Substitutions in an antibody Fv against a CdiI immunity protein

The target is a CdiI immunity protein domain-containing protein from Bacillaceae: MNDRDYIYEKLSDFLGGTFHQAMETQEKALHEFIEEAHKICIENTINYITAFLNSNLSTEKKEEFIEYYTDIYFPALKLAPLEWLEQTGETLKQALKNT

The starting Fv, with its heavy chain (HC) and light chain (LC) each numbered sequentially, is: VH: EVQLVQSGAEVKKPGASVKVSCKASGYTLTSYVMHWVRQAPGQGLEWIGGIFARFDLTFYRRKFQGRVTMTADTSTSTVYMELSSLRSEDTAVYYCAREMKGRRLTLDYWGQGTLVTVSS VL: DVQVTQSPSSLSASVGDRVTITCRSSQSLQYNGGVNFLSWYLHKPGKAPQLLIYEASKRQSGVPDRFSGSGSGTDFTLTISSLQPEDFATYYCQQPLISPSTFGQGTKVEIK

All structures and binding effects described here are computed predictions; none is measured.

1. Problem: LC Y31, in CDR-L1, only grazes target G17. Suppose LC Y31G is introduced: what happens to binding? Solution: Probably little changes, and the starting design remains the running best. Glycine also grazes G17, while LC N32 gains a hydrogen bond to the target A29 backbone and HC R104 settles against target S12. The ring seems dispensable here.

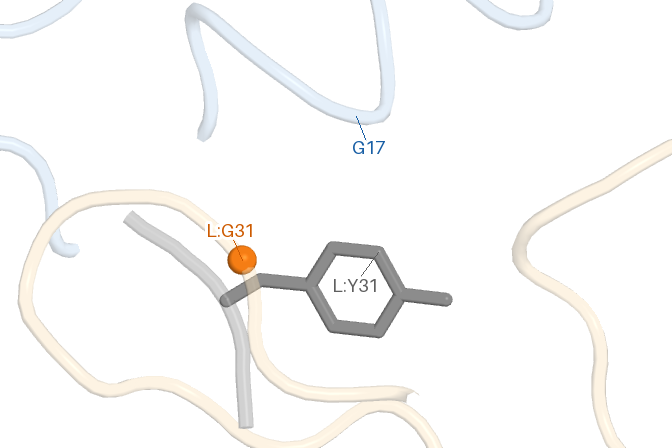
LC Y31G beside target G17, with the old side chain in gray, the new residue in orange and the target in blue. Throughout, dashed lines are the polar contacts of just the one model drawn; the description keeps to bonds found in a majority of the models.

2. Problem: Could LC Y31N, at that same glancing contact with target G17, weaken the interaction? Solution: Yes, it likely does. The variant cannot be placed reliably on the target, so contacts offer no explanation. Since glycine is tolerated, the cost presumably comes from adding asparagine rather than losing the ring.

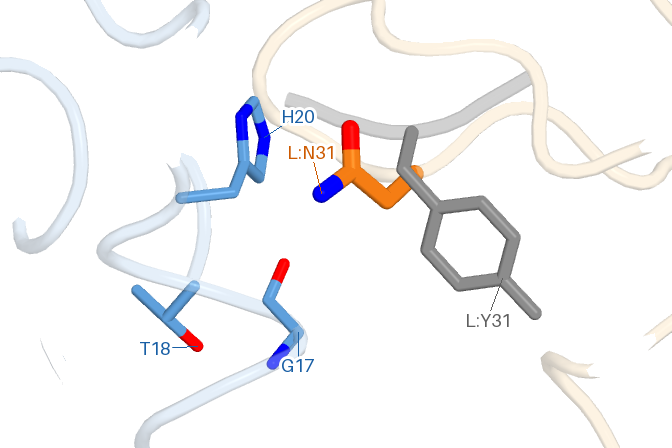
LC Y31N laid onto the earlier design's pose, near target G17, T18 and H20.

3. Problem: HC D56, in CDR-H2, shares a backbone hydrogen bond with target R4. Briefly, what does HC D56K do to binding? Solution: It is predicted to impair it, and the binding geometry becomes uncertain. Replacing a negative charge with a positive one beside an arginine plausibly introduces repulsion.

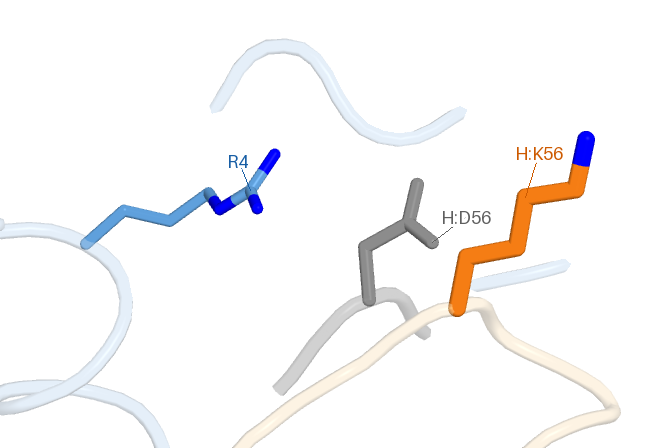
HC D56K beside target R4.

4. Problem: HC S31, in CDR-H1, scarcely reaches target Y68. Suppose we make HC S31V: how does binding respond? Solution: Probably hardly at all, and the running best stands. Valine makes the same faint contact, so the position seems too peripheral for a hydrophobic side chain to help.

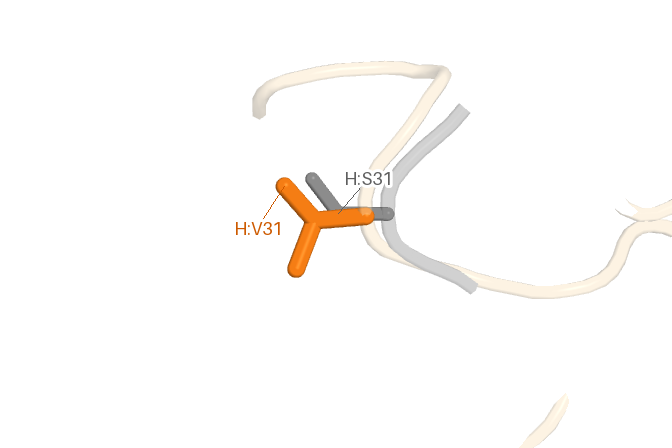
HC S31V, with no target residue close enough to draw.

5. Problem: HC V33, in CDR-H1, brushes target Y68 and Y69, and HC G102, in CDR-H3, brushes Y68. Could HC V33D + HC G102N weaken the interaction? Solution: Yes, the predicted loss is large, and no dependable complex emerges. A charge beside the aromatic rings may be costly, or the loop may need glycine's flexibility, but neither substitution is tested alone.

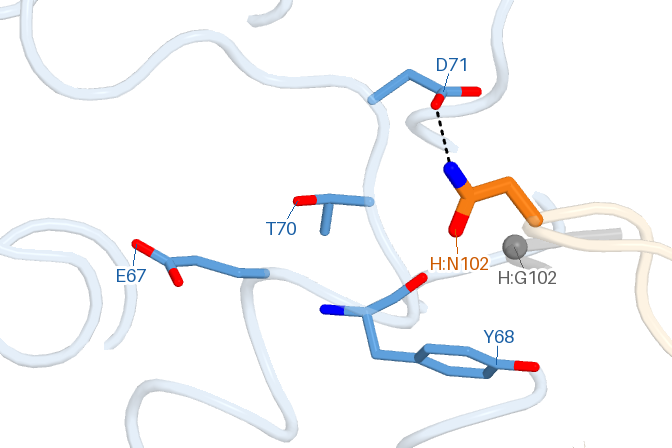
HC G102N near target E67, Y68, T70 and D71.

6. Problem: LC N32, in CDR-L1, hydrogen-bonds to the target T18 backbone and shares a backbone hydrogen bond with target H20. In short, what does LC N32D do? Solution: It impairs predicted binding and leaves the placement unclear. Aspartate lacks the amide's hydrogen-bond donor, and its charge may be unwelcome near target E32 and E36.

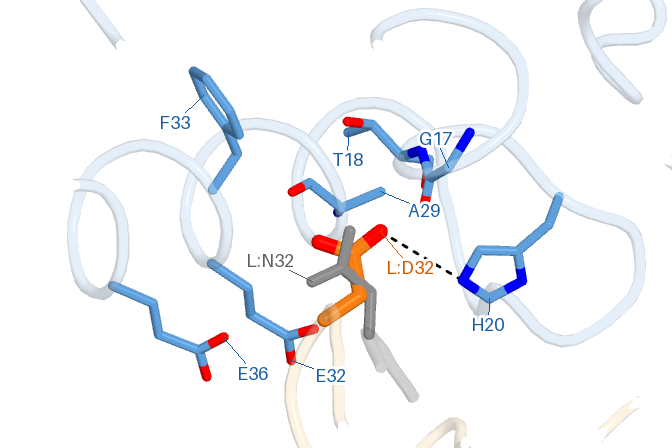
LC N32D among target T18, H20, E32 and E36.

7. Problem: LC N32 bonds to target T18 and H20, while HC D108, in CDR-H3, has no lasting target contact. Suppose HC D108P + LC N32S is introduced: what follows? Solution: Binding likely improves, and this variant becomes the running best. Serine keeps those bonds and adds another to H20, while proline stays off the target. Elsewhere, LC S99 meets target E9, and HC R54 rests against target K61 despite their like charges. A small, neutral donor seems to suit this site, though proline could contribute by shaping its loop, so the credit cannot be divided.

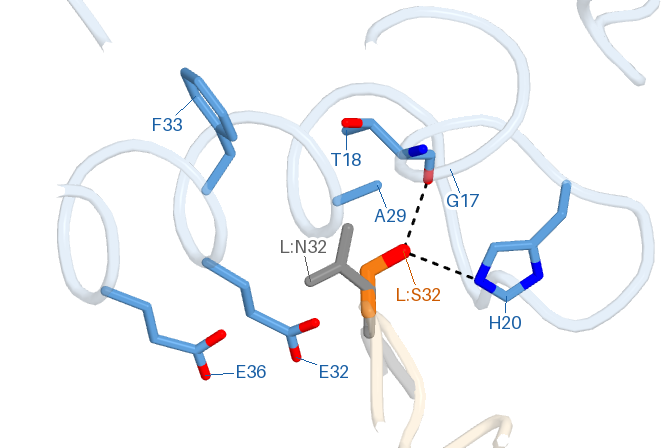
LC N32S among target G17, T18, H20 and A29.

8. Problem: HC S31 lies just within reach of target Y68. Could HC S31T weaken the interaction? Solution: Unlikely; binding should stay similar, and the substitution is not kept. Like valine, threonine only skims Y68, again suggesting that small side chains here contribute little.

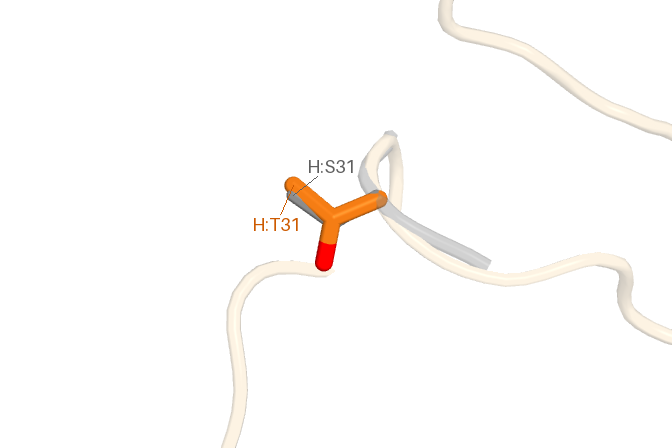
HC S31T, with no target residue near enough to show.

9. Problem: In CDR-H2, HC R54 forms salt bridges with target E60 and E64 and lies against target K61, with a backbone hydrogen bond to it. HC L57 nestles among target D5, Y8 and F65. Briefly, how does HC R54H + HC L57R affect binding? Solution: It is predicted to impair it severely, with no trustworthy arrangement to inspect. Mostly neutral histidine probably forfeits the salt bridges, and arginine puts a charge where leucine meets aromatic rings. Either or both could be responsible.

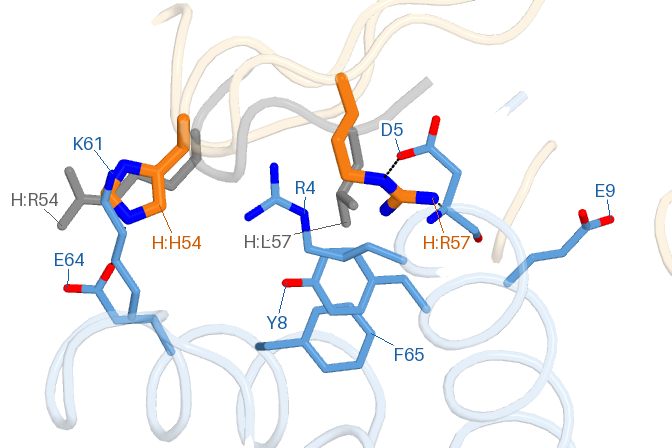
HC R54H + HC L57R with target D5, Y8, K61, E64 and F65.

10. Problem: HC F55, in CDR-H2, sits against target K61, E64 and F65. Suppose we introduce HC F55R: what happens? Solution: Binding probably weakens greatly, and the model gives no clear fit. Although E64 offers an opposite charge, the site appears to favor a ring against F65 and the hydrocarbon part of K61, whose charge could also repel arginine.

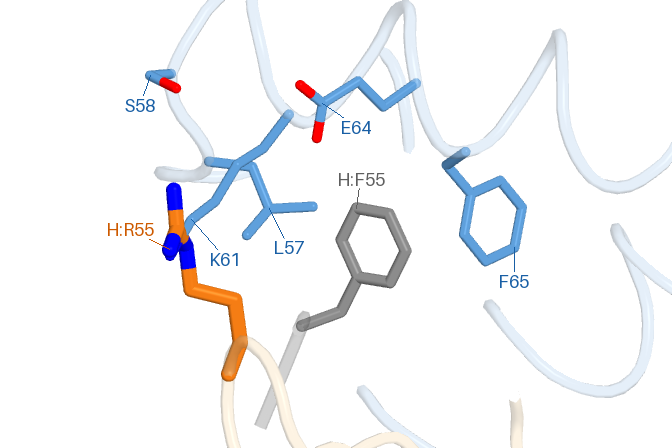
HC F55R laid onto the earlier design's pose, near target L57, K61, E64 and F65.

11. Problem: Could HC F55W, facing the same target K61, E64 and F65, weaken the interaction? Solution: Yes, likely by a wide margin. Its contacts cannot be assigned with confidence. Aromatic character alone seems insufficient, and the space may fit phenylalanine too closely to admit the larger indole.

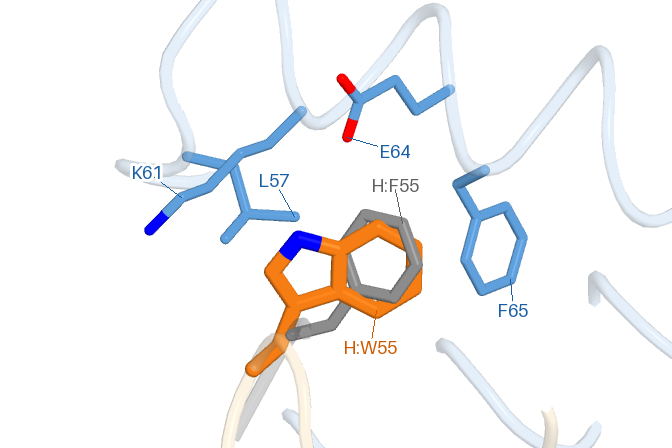
HC F55W with target L57, K61, E64 and F65.

12. Problem: HC R104, in CDR-H3, forms salt bridges with target E9 and D13 and a hydrogen bond with target S12. In brief, what does HC R104K do? Solution: It greatly improves predicted binding and joins the running best. Lysine gives up the E9 bridge, keeps the bonds to D13 and S12, and lies against S12 and target Y69. LC S32 gains packing with target T18, LC L97 with target G16, and LC S99 adds a backbone hydrogen bond with D13. The slimmer cation may let both chains seat more closely.

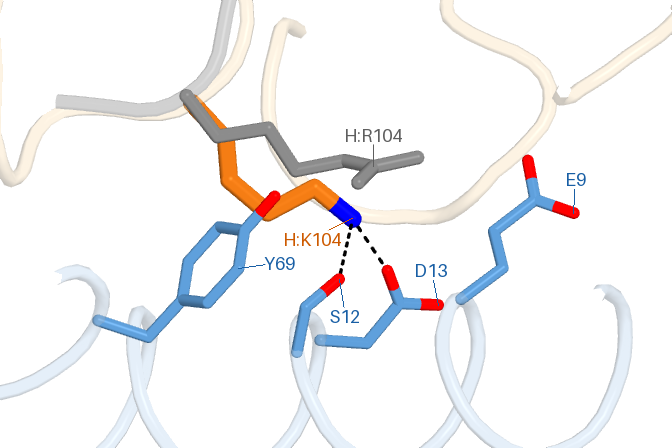
HC R104K with target E9, S12, D13 and Y69.

13. Problem: LC P96, in CDR-L3, makes no persistent contact with the target. Suppose LC P96T is made: what becomes of binding? Solution: It probably weakens. Threonine makes no lasting contact either. HC G102 gains a backbone hydrogen bond with target Y68, but LC L97 loses its packing against target G16 and G17, as does LC S32 against target T18. Proline may act indirectly, holding the light-chain loops in position.

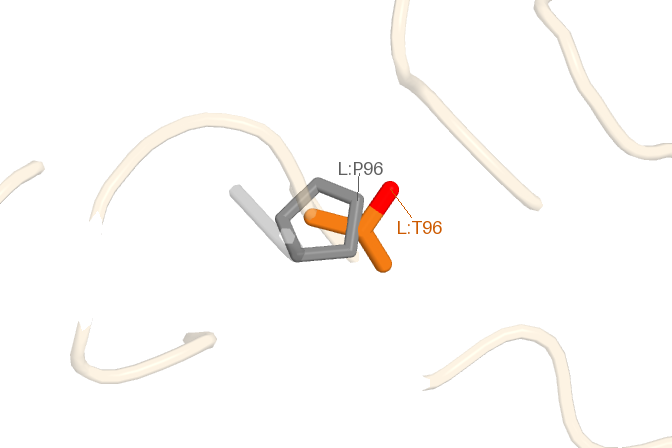
LC P96T, with no target residue within drawing range.

14. Problem: LC S99, in CDR-L3, touches target E9, hydrogen-bonds to E9 and D13, and shares backbone hydrogen bonds with target K10 and D13. Could LC S99W weaken the interaction? Solution: Yes, a large loss is expected. Tryptophan reaches target M1 and keeps the E9 contacts, but the bonds to K10 and D13 vanish. HC K104 gains a salt bridge to E9 yet leaves target Y69, HC L57 leaves target F65, and HC T58 loses its backbone bond with target D5. The bulk seems to shift the wider interface.

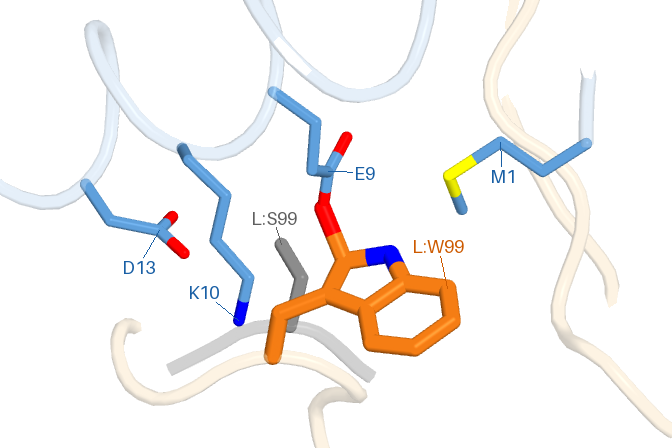
LC S99W with target M1, E9, K10 and D13.

15. Problem: In the running best, LC Y31 now rests against target G17. Briefly, what does LC Y31G do in this setting? Solution: It improves predicted binding and is carried forward. Glycine only skims target G17 and H20, but neighboring LC S32 gains a backbone-to-backbone hydrogen bond with G17. HC R54 gains a backbone bond with target K61, and HC F59 meets target D5. In exchange, LC L97 leaves target G16 and G17, and LC S99 loses its hydrogen bond to target E9. Glycine may let CDR-L1 approach more closely. Its neutral result in variant 1 suggests that the benefit depends on the substitutions kept since.

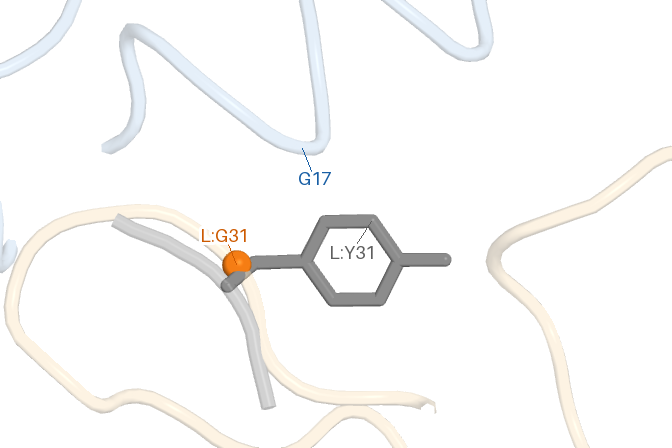
LC Y31G beside target G17.

The best design overall carries HC R104K + HC D108P + LC Y31G + LC N32S. It is predicted to bind far better than the start, with a confidently modelled interface: VH: EVQLVQSGAEVKKPGASVKVSCKASGYTLTSYVMHWVRQAPGQGLEWIGGIFARFDLTFYRRKFQGRVTMTADTSTSTVYMELSSLRSEDTAVYYCAREMKGRKLTLPYWGQGTLVTVSS VL: DVQVTQSPSSLSASVGDRVTITCRSSQSLQGSGGVNFLSWYLHKPGKAPQLLIYEASKRQSGVPDRFSGSGSGTDFTLTISSLQPEDFATYYCQQPLISPSTFGQGTKVEIK

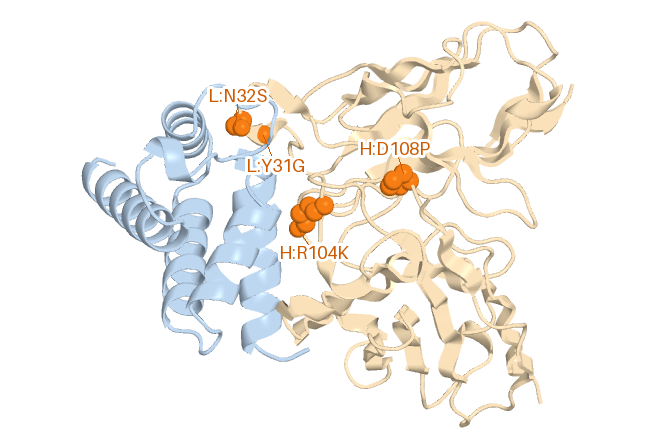
The whole final complex, with the target in pale blue, the binder in pale orange and side chains that differ from the start as orange spheres.

What, then, does this target want from a binder? In CDR-H2, the predictions favor phenylalanine at HC 55 against target L57, K61, E64 and F65. They also favor keeping HC R54, paired with target E64, and HC L57, against target Y8 and F65, although these two are only changed together. At HC 104, lysine is preferred to arginine for engaging target S12, D13 and Y69. In the light chain, small polar side chains fare best: serine at LC 32 by target T18 and H20, and serine at LC 99 by target E9, K10 and D13. Proline at LC 96 and, in the improved background, glycine at LC 31 appear to support the loops.

Other modelled contacts go untested, including HC F52 and HC E99 with target Y68, HC T58 and HC F59 with target D5, HC R103 with target Q21, and LC F37 with target H20. The separate effect of HC P108 is also unknown.

The predictions disfavor lysine at HC 56, aspartate at LC 32, asparagine at LC 31, threonine at LC 96, arginine or tryptophan at HC 55, tryptophan at LC 99, and HC V33D + HC G102N. Overall, they favor close fit and well-placed hydrogen bonds over added bulk or charge.